The target is an acetyltransferase (GNAT) family protein from Eubacteriales.

Target sequence: MQVTIRPIQESDYAAVSAIWRDVLDIYNATEQSVAEIYAQMAQDNHYHTFIAETDGKVVGLVTVVKVLAIGHPGGYIKMNGLGVLPEYRRLGIGKMLMDRVEQLALQEGAPYIGLASGIRRTEAHAFYERLGFQKTSFWFRKNLE

Starting minibinder sequence: VLVETEDYYVGYDGDWLVVAYFNKRLKKYQVYVRTLEGRKTIDVKSMEEAVRIAKEIVERLSQ

Predicted complex (target, then binder):
């Protein structure tokens, strides 16, 4: 099985919306809402999305943003979402996507990649720890609705 | 998986990653090597040198 990692294209948006809804649990993700958000990201060179594809099928994605930071002139790379279809897990696809993000971080001169992961996502936590991520900070959220 | 463009070179396997690139922050050409044992970065003077060194490292890691 050959897996290709590549930048997102508009033709991917239907498959990407399904991953956000069904794997990443954003239940109100529609093809239109996803297309509108990815169109905005496409106009901003700080956002990057890579697609994992096999046999013409989109099977995974990672979306990141380069965040400006005081004390780090190259910023850092914040990962906003990483998802792989359940039937394609345990094939190293998540690691391939993360290696592509590592390449981007190197090119940008960002000294680290960071993310916030939901407290109940224990399988994701184990995955990130196997890739060398460390728990370093709390994420605080204040709901306004 | 090996990727080569005029702007960078990437050698990849499940156990290692080798990247020849231009670091936009430091304004330096670099080779990054990550294996199961650790990682290091080598400063070089040109993209041609970065790609040459990266290819040599990939050849050693592939044996």
């Amino acid at each position: 099985m050959q897996v290709t990692i590549r930048p997102i294209q508009e033709s991917d948006y239907a498959a990407v919306s399904a991953i956000w809804r069904d794997v990443l649990d954003i239940y109100n993700a529609t093809e239109q809402s996803v297309a509108e958000i990815y169109a905005q990201m496409a106009q901003d060179n700080h956002y990057h999305t890579f697609i994992a594809e096999t046999d013409g099928k989109v099977v995974g994605l990672v979306t990141v943003v380069k965040v400006l930071a005081i004390g780090h002139p190259g910023g850092y790379i914040k990962m906003n979402g990483l998802g792989v279809l359940p039937e394609y897990r345990r094939l190293g696809i998540g690691k391939m996507l993360m290696d592509r993000v590592e390449q981007l971080a190197l090119q940008e001169g960002a000294p680290y990649i960071g993310l916030a992961s939901g407290i109940r996502r224990t399988e994701a936590h184990a995955f990130y720890e196997r890739l060398g991520f460390q728990k370093t900070s709390f994420w605080f959220r204040k709901n306004l609705e | 998986v090996l990727v080569e463009t005029e702007d960078y070179y990437v050698g990849y396997d499940g156990d290692w990653l080798v990247v020849a690139y231009f670091n936009k922050r430091l304004k330096k050409y670099q080779v990054y090597v990550r294996t199961l044992e650790g990682r290091k970065t080598i400063d070089v003077k040109s993209m041609e040198e970065a790609v040459r060194i990266a290819k040599e490292i990939v050849e050693r890691l592939s044996q």

All the structures here are models, so every effect on binding is a prediction and none is a measurement.

The first mutant, Y8F/R25I, is predicted to be neutral. It removes a hydroxyl from the binder's second strand and swaps a charged loop residue for a hydrophobic one. Neither the starting design nor the mutant settles into a reliable position on the target, so there are no contacts to compare, and the starting design remains the parent sequence.

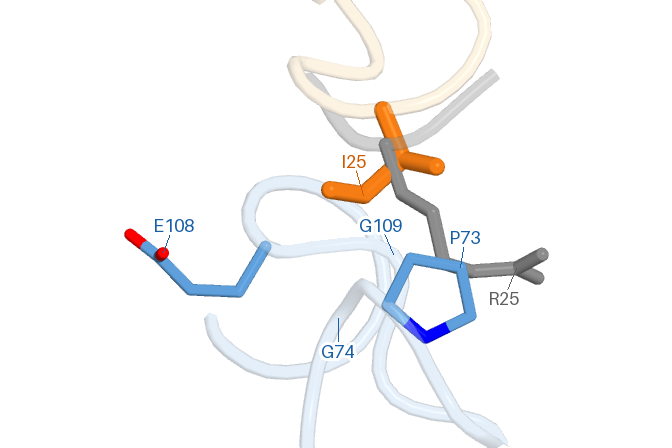
R25I near target P73, G74, E108 and G109, with the old side chain in gray, the new one in orange and target residues in blue. Each close-up shows one of several predicted models, with close polar atoms joined by dashes; only those that persist from model to model count as bonds in the text.

Y8A/Y12E is predicted to boost binding. With both tyrosines gone from the second strand, the binder now takes up a defined position. Its A8 grazes target Q103 and Q107, while its E12 lies near target D99, an unpromising pairing of negative charges. These contacts hardly explain the gain. Shedding aromatic bulk may let the sheet approach the target's helical surface, but we cannot tell which mutation matters. This becomes the parent sequence.

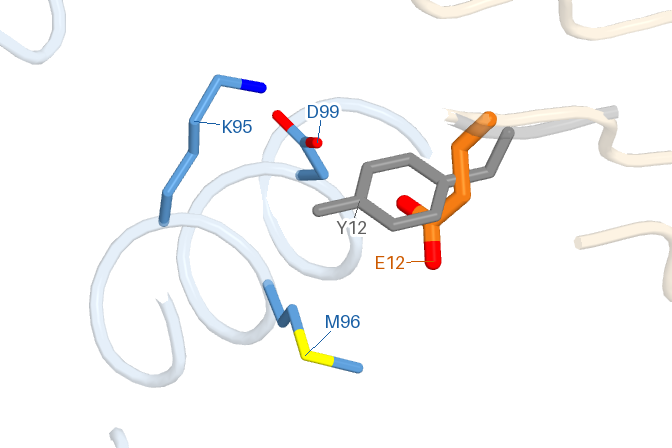
Y12E with target K95, M96 and D99.

For V10G/R25Q, the prediction is essentially no change. Glycine gives up the contact that binder V10 makes with target Q103. In the binder's loop, Q25 still lies against target P73, G74 and G109, but lacks the arginine's hydrogen bond to the G109 backbone. Elsewhere, binder K24 gains packing against target E108, and binder E12 no longer crowds target D99. The losses and gains may simply cancel, and the parent sequence stays.

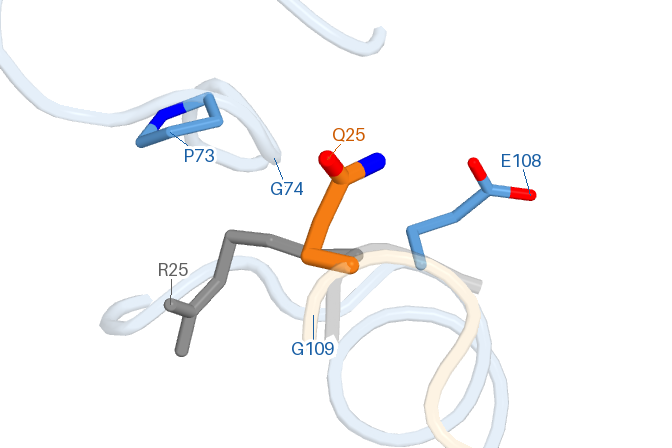
R25Q with target P73, G74, E108 and G109.

V19A/R25Q is predicted to be deleterious. In the parent, V19 on the binder's third strand rests against target L106, a natural hydrophobic pairing, and R25 hydrogen-bonds to the target's G109 backbone. The mutant cannot be placed reliably. Since R25Q was tolerated alongside V10G, suspicion falls on the smaller side chain at 19, at least in this background. The pair is not kept.

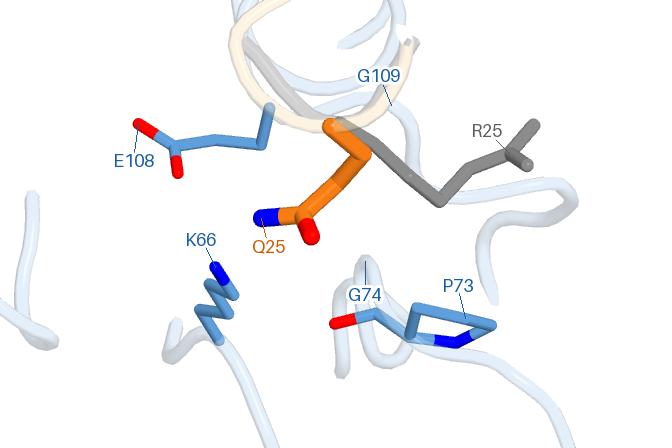
R25Q with target K66, P73, G74, E108 and G109.

On its own, Y21F is predicted to be neutral. Either ring, projecting from the binder's third strand, lies against target L106 and Q107. That suggests the ring makes the contact and the hydroxyl adds little. The parent keeps its tyrosine.

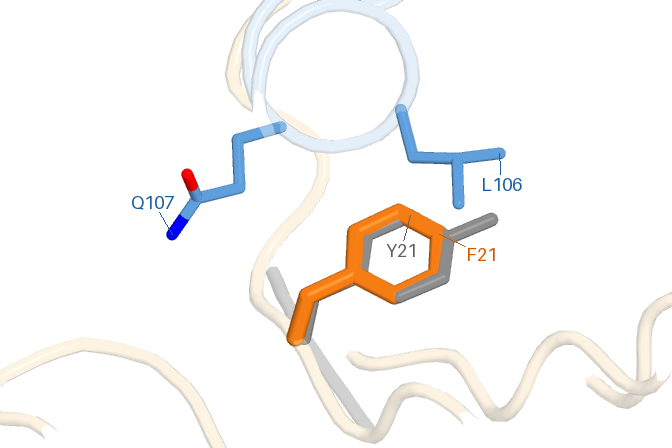
Y21F with target L106 and Q107.

E12L/L17N/K24E is predicted to diminish binding sharply, and the model loses its defined docking. In the parent, binder L17 sits against target D99 and E102, while binder K24 forms a salt bridge with target E108 and a main-chain hydrogen bond with Q107. Asparagine offers less nonpolar surface than leucine, and glutamate at 24 would face a charge of its own sign. Either could outweigh any relief from removing binder E12's charge near D99. All three mutations are dropped.

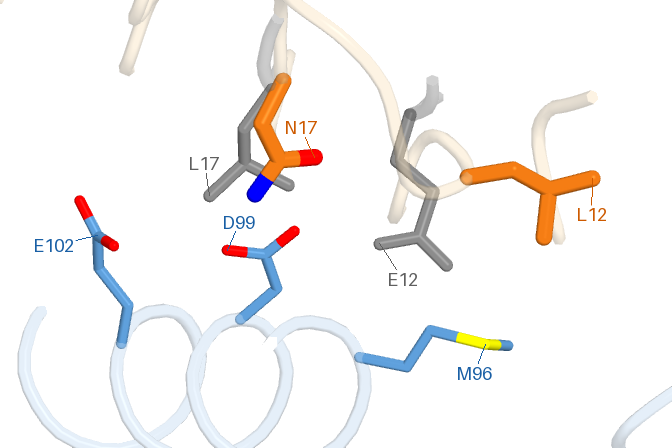
L17N and E12L, laid onto the parent's pose, with target M96, D99 and E102.

D13V/V19A/R25Q is predicted to be beneficial. Binder D13, on the second strand, only brushes target K95, and the valine makes no consistent contact. A19 now meets target Q103 where V19 met L106. Q25 stays against the target's P73, G74 and G109 but hydrogen-bonds to the backbone of E108 instead of G109, and binder E12 gains packing against target D99.

The same parent fared worse with V19A/R25Q alone, so D13V makes the difference in this combination. Its contacts do not say why, though valine suits a β-strand much better than aspartate and may steady the sheet. All three mutations enter the parent sequence.

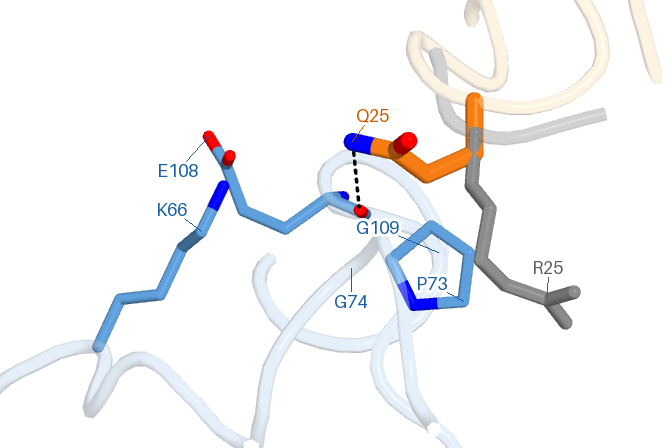
R25Q with target K66, P73, G74, E108 and G109.

With A19L/R34L, the predicted effect is strongly deleterious. The parent's R34, on the fourth strand, forms salt bridges with target D99 and E102 and lies along E102, although it is also near the positive K95. Leucine cannot pair with those acids, and a leucine at 19 may be too large where alanine meets target Q103. No dependable binding mode remains, and the parent is retained.

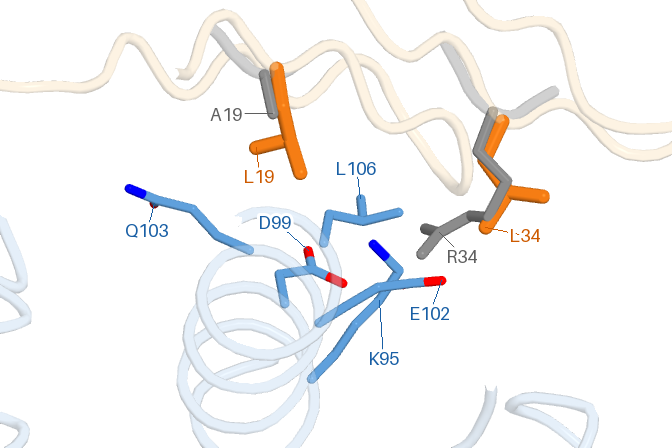
R34L and A19L with target K95, D99, E102, Q103 and L106.

Y21M/N23G is predicted to diminish binding severely. Both mutations fall on the binder's third strand, where Y21 covers target L106 and Q107, and N23 lightly touches those residues and G109. The mutant has no well-defined place on the target. A flexible methionine may be a poor substitute for a flat ring, and glycine may loosen the strand leading into the contact loop. The two effects cannot be separated, and neither mutation is kept.

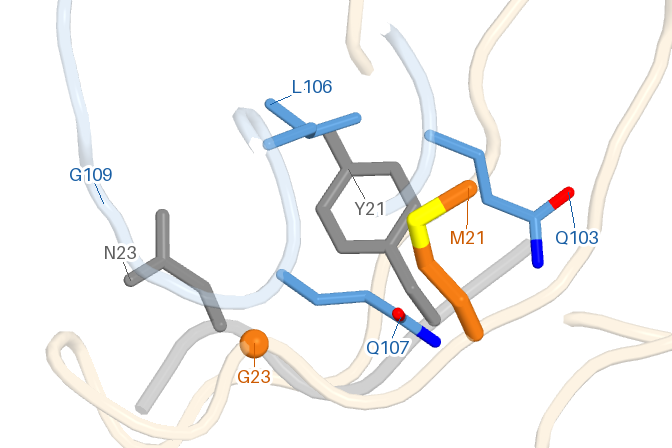
Y21M and N23G with target Q103, L106, Q107 and G109.

A large predicted loss of binding follows from L17F/R34I, again without a reliable complex. Isoleucine removes binder R34's salt bridges to target D99 and E102, and phenylalanine puts a bulky ring where binder L17 fits against the same acids. Both hydrophobic replacements of R34 have now fared badly, which suggests this patch needs a positive partner, though each came with a second mutation. The parent is unchanged.

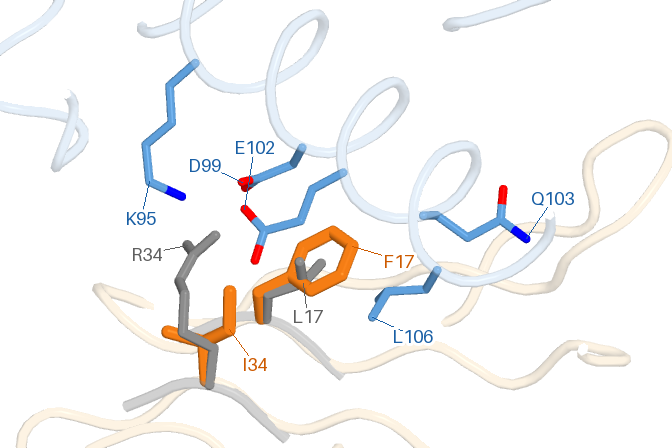
L17F and R34I, laid onto the parent's pose, with target K95, D99, E102, Q103 and L106.

The single mutation Y9W is predicted to boost binding. Neither tyrosine nor tryptophan at this second-strand position makes lasting contact with the target, so the interface does not explain the result. The larger ring might improve packing within the binder itself. W9 joins the parent sequence.

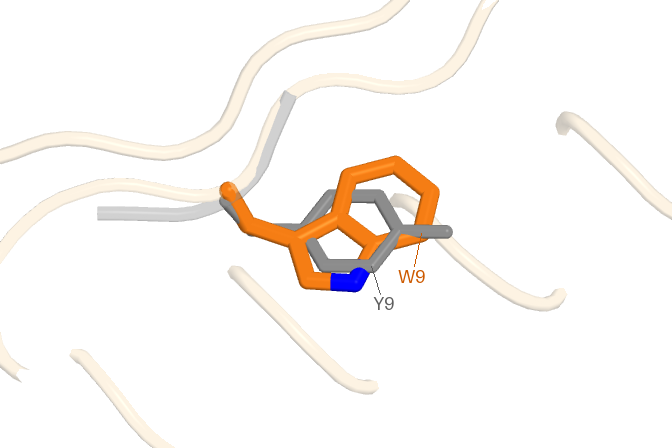
Y9W, with no target residue close enough to be drawn.

A8W/A19G/Y32E is predicted to be highly deleterious, leaving the binder's position uncertain. In the parent, Y32 on the fourth strand hydrogen-bonds to target E102 and leans against both E102 and L106. Glutamate removes that ring and brings a negative charge toward E102. Meanwhile, tryptophan adds bulk where binder A8 just reaches target Q103, and glycine removes the methyl group with which binder A19 touches that residue. Any of these could contribute, and the mutant is set aside.

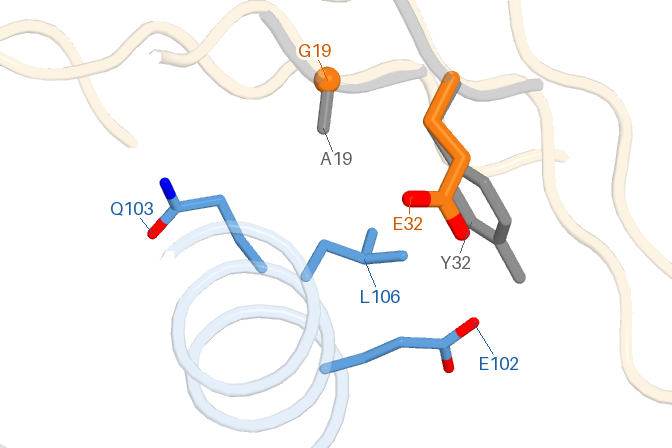
Y32E and A19G, laid onto the parent's pose, with target E102, Q103 and L106.

L2N/E12Y/Y21F is predicted to diminish binding substantially. L2, on the binder's first strand, nestles against the hydrophobic I5 and M96 of the target, and the polar asparagine loses that hold. In the current parent, E12 forms a salt bridge with target K95 and rests against M96 and D99, whereas tyrosine keeps only the D99 contact. Further off, binder L17 loses target D99, and binder Q25 loses both its E108 hydrogen bond and its G109 contact.

F21 preserves the contacts with target L106 and Q107 and was neutral alone earlier, so positions 2 and 12 are the likelier causes. The parent stays.

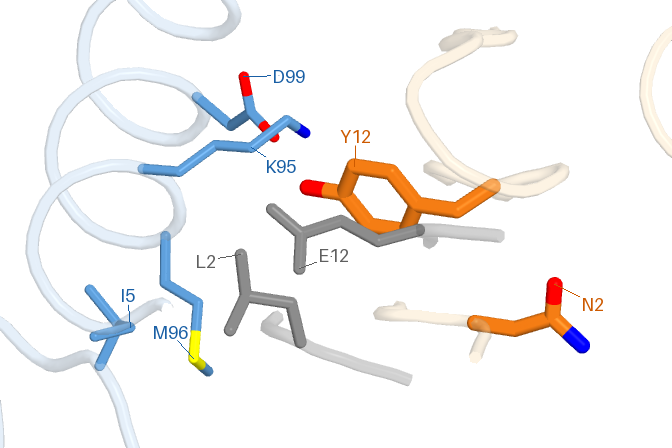
E12Y and L2N with target I5, K95, M96 and D99.

For D7Y/Y32M, the model predicts a strongly deleterious effect and finds no convincing docking. Binder D7 is a loop residue that only skims target Q103 and Q107, and tyrosine adds considerable bulk there. Methionine at 32 is hydrophobic but cannot reproduce the tyrosine's hydrogen bond to target E102 or its flat surface against L106. Together with the Y32E mutant, this points to a need for tyrosine, although neither isolates it. Both mutations are discarded.

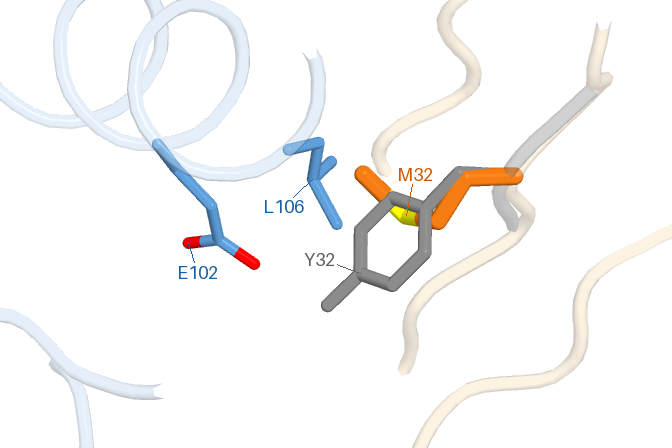
Y32M, laid onto the parent's pose, with target E102 and L106.

L2Y/V3E/D7N is predicted to diminish binding greatly. Binder V3 rests against target R100, and the glutamate replacing it forms a salt bridge with that arginine and touches target I5. N7 skims target Q103 and Q107 much as D7 does. Y2, however, loses the leucine's contacts with target I5 and M96, just as asparagine did. That loss is a plausible cause, and the new salt bridge is not enough to rescue the mutant. The parent is kept.

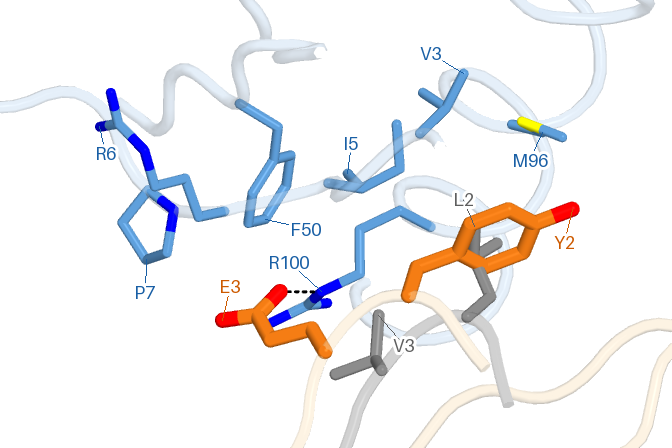
V3E and L2Y with target V3, I5, R6, P7, F50, M96 and R100.

V10G/Y21F is predicted to be beneficial. Binder G10 only grazes target Q103, against which the valine rested, and F21 keeps the ring against target L106 and Q107. Binder V3 now reaches Q103, binder L2 trades target I5 for D99, and binder K24 loses its packing against Q107. Removing the valine may let the sheet settle slightly differently. Both mutations appeared in neutral mutants of an earlier parent, so the gain seems to depend on their pairing or on the intervening changes. They are carried into the parent sequence.

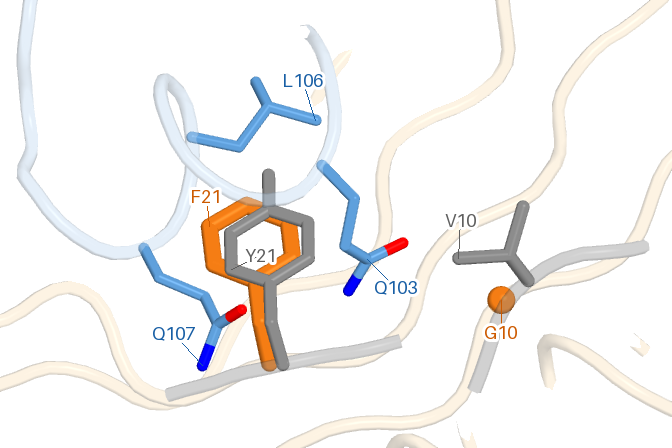
Y21F and V10G with target Q103, L106 and Q107.

The prediction for V18I is neutral. Neither side chain at this third-strand position engages the target consistently, and both are β-branched hydrophobic residues that suit a sheet. The parent keeps V18.

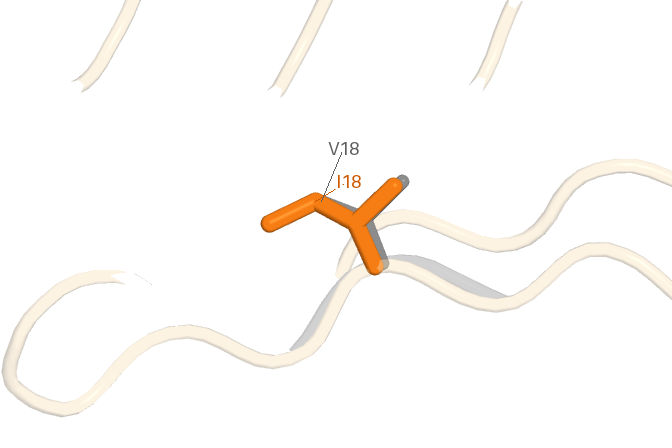
V18I, with no target residue close enough to be drawn.

The best design overall is therefore Y8A/Y9W/V10G/Y12E/D13V/V19A/Y21F/R25Q. It is predicted to bind far better than the starting design, and its interface is modeled with confidence.

Final sequence: VLVETEDAWGGEVGDWLVAAFFNKQLKKYQVYVRTLEGRKTIDVKSMEEAVRIAKEIVERLSQ

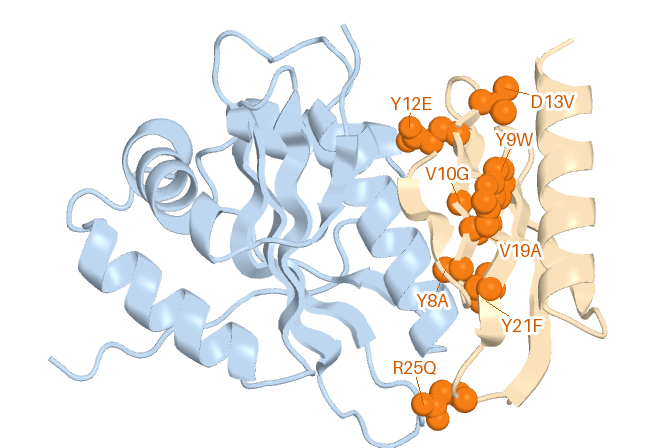
The final complex, with the target in pale blue, the binder in pale orange and side chains that differ from the start as orange spheres.

For this target, the predictions favor a β-sheet laid across the helical surface from K95 to E108. At one end, they favor binder L2 against target M96 and D99, binder V3 against R100 and Q103, and binder E12 pairing with K95 despite the nearby D99. The backbone of binder D15 also hydrogen-bonds to K95. In the middle, the target's acids appear to want an arginine at binder position 34 bridging D99 and E102, a leucine at 17 against E102, and a tyrosine at 32 that hydrogen-bonds to E102 while covering L106. At the far end, the models favor an aromatic ring at 21 over target L106 and Q107, and a lysine at 24 that pairs with E108 and bonds through its backbone to Q107. Glutamine at 25 fits against the target's P73, G74 and G109.

Near target Q103, small residues at binder positions 8, 10 and 19 are favored in combination, while V13 and W9 seem to help without steady target contact. The predictions argue against hydrophobic replacements for R34, acids facing target E102 or E108, methionine in place of the rings at 21 and 32, and asparagine or an aromatic residue in place of L2 or L17. Those cautions all come from mutants with several changes, so each is an inference about the individual position.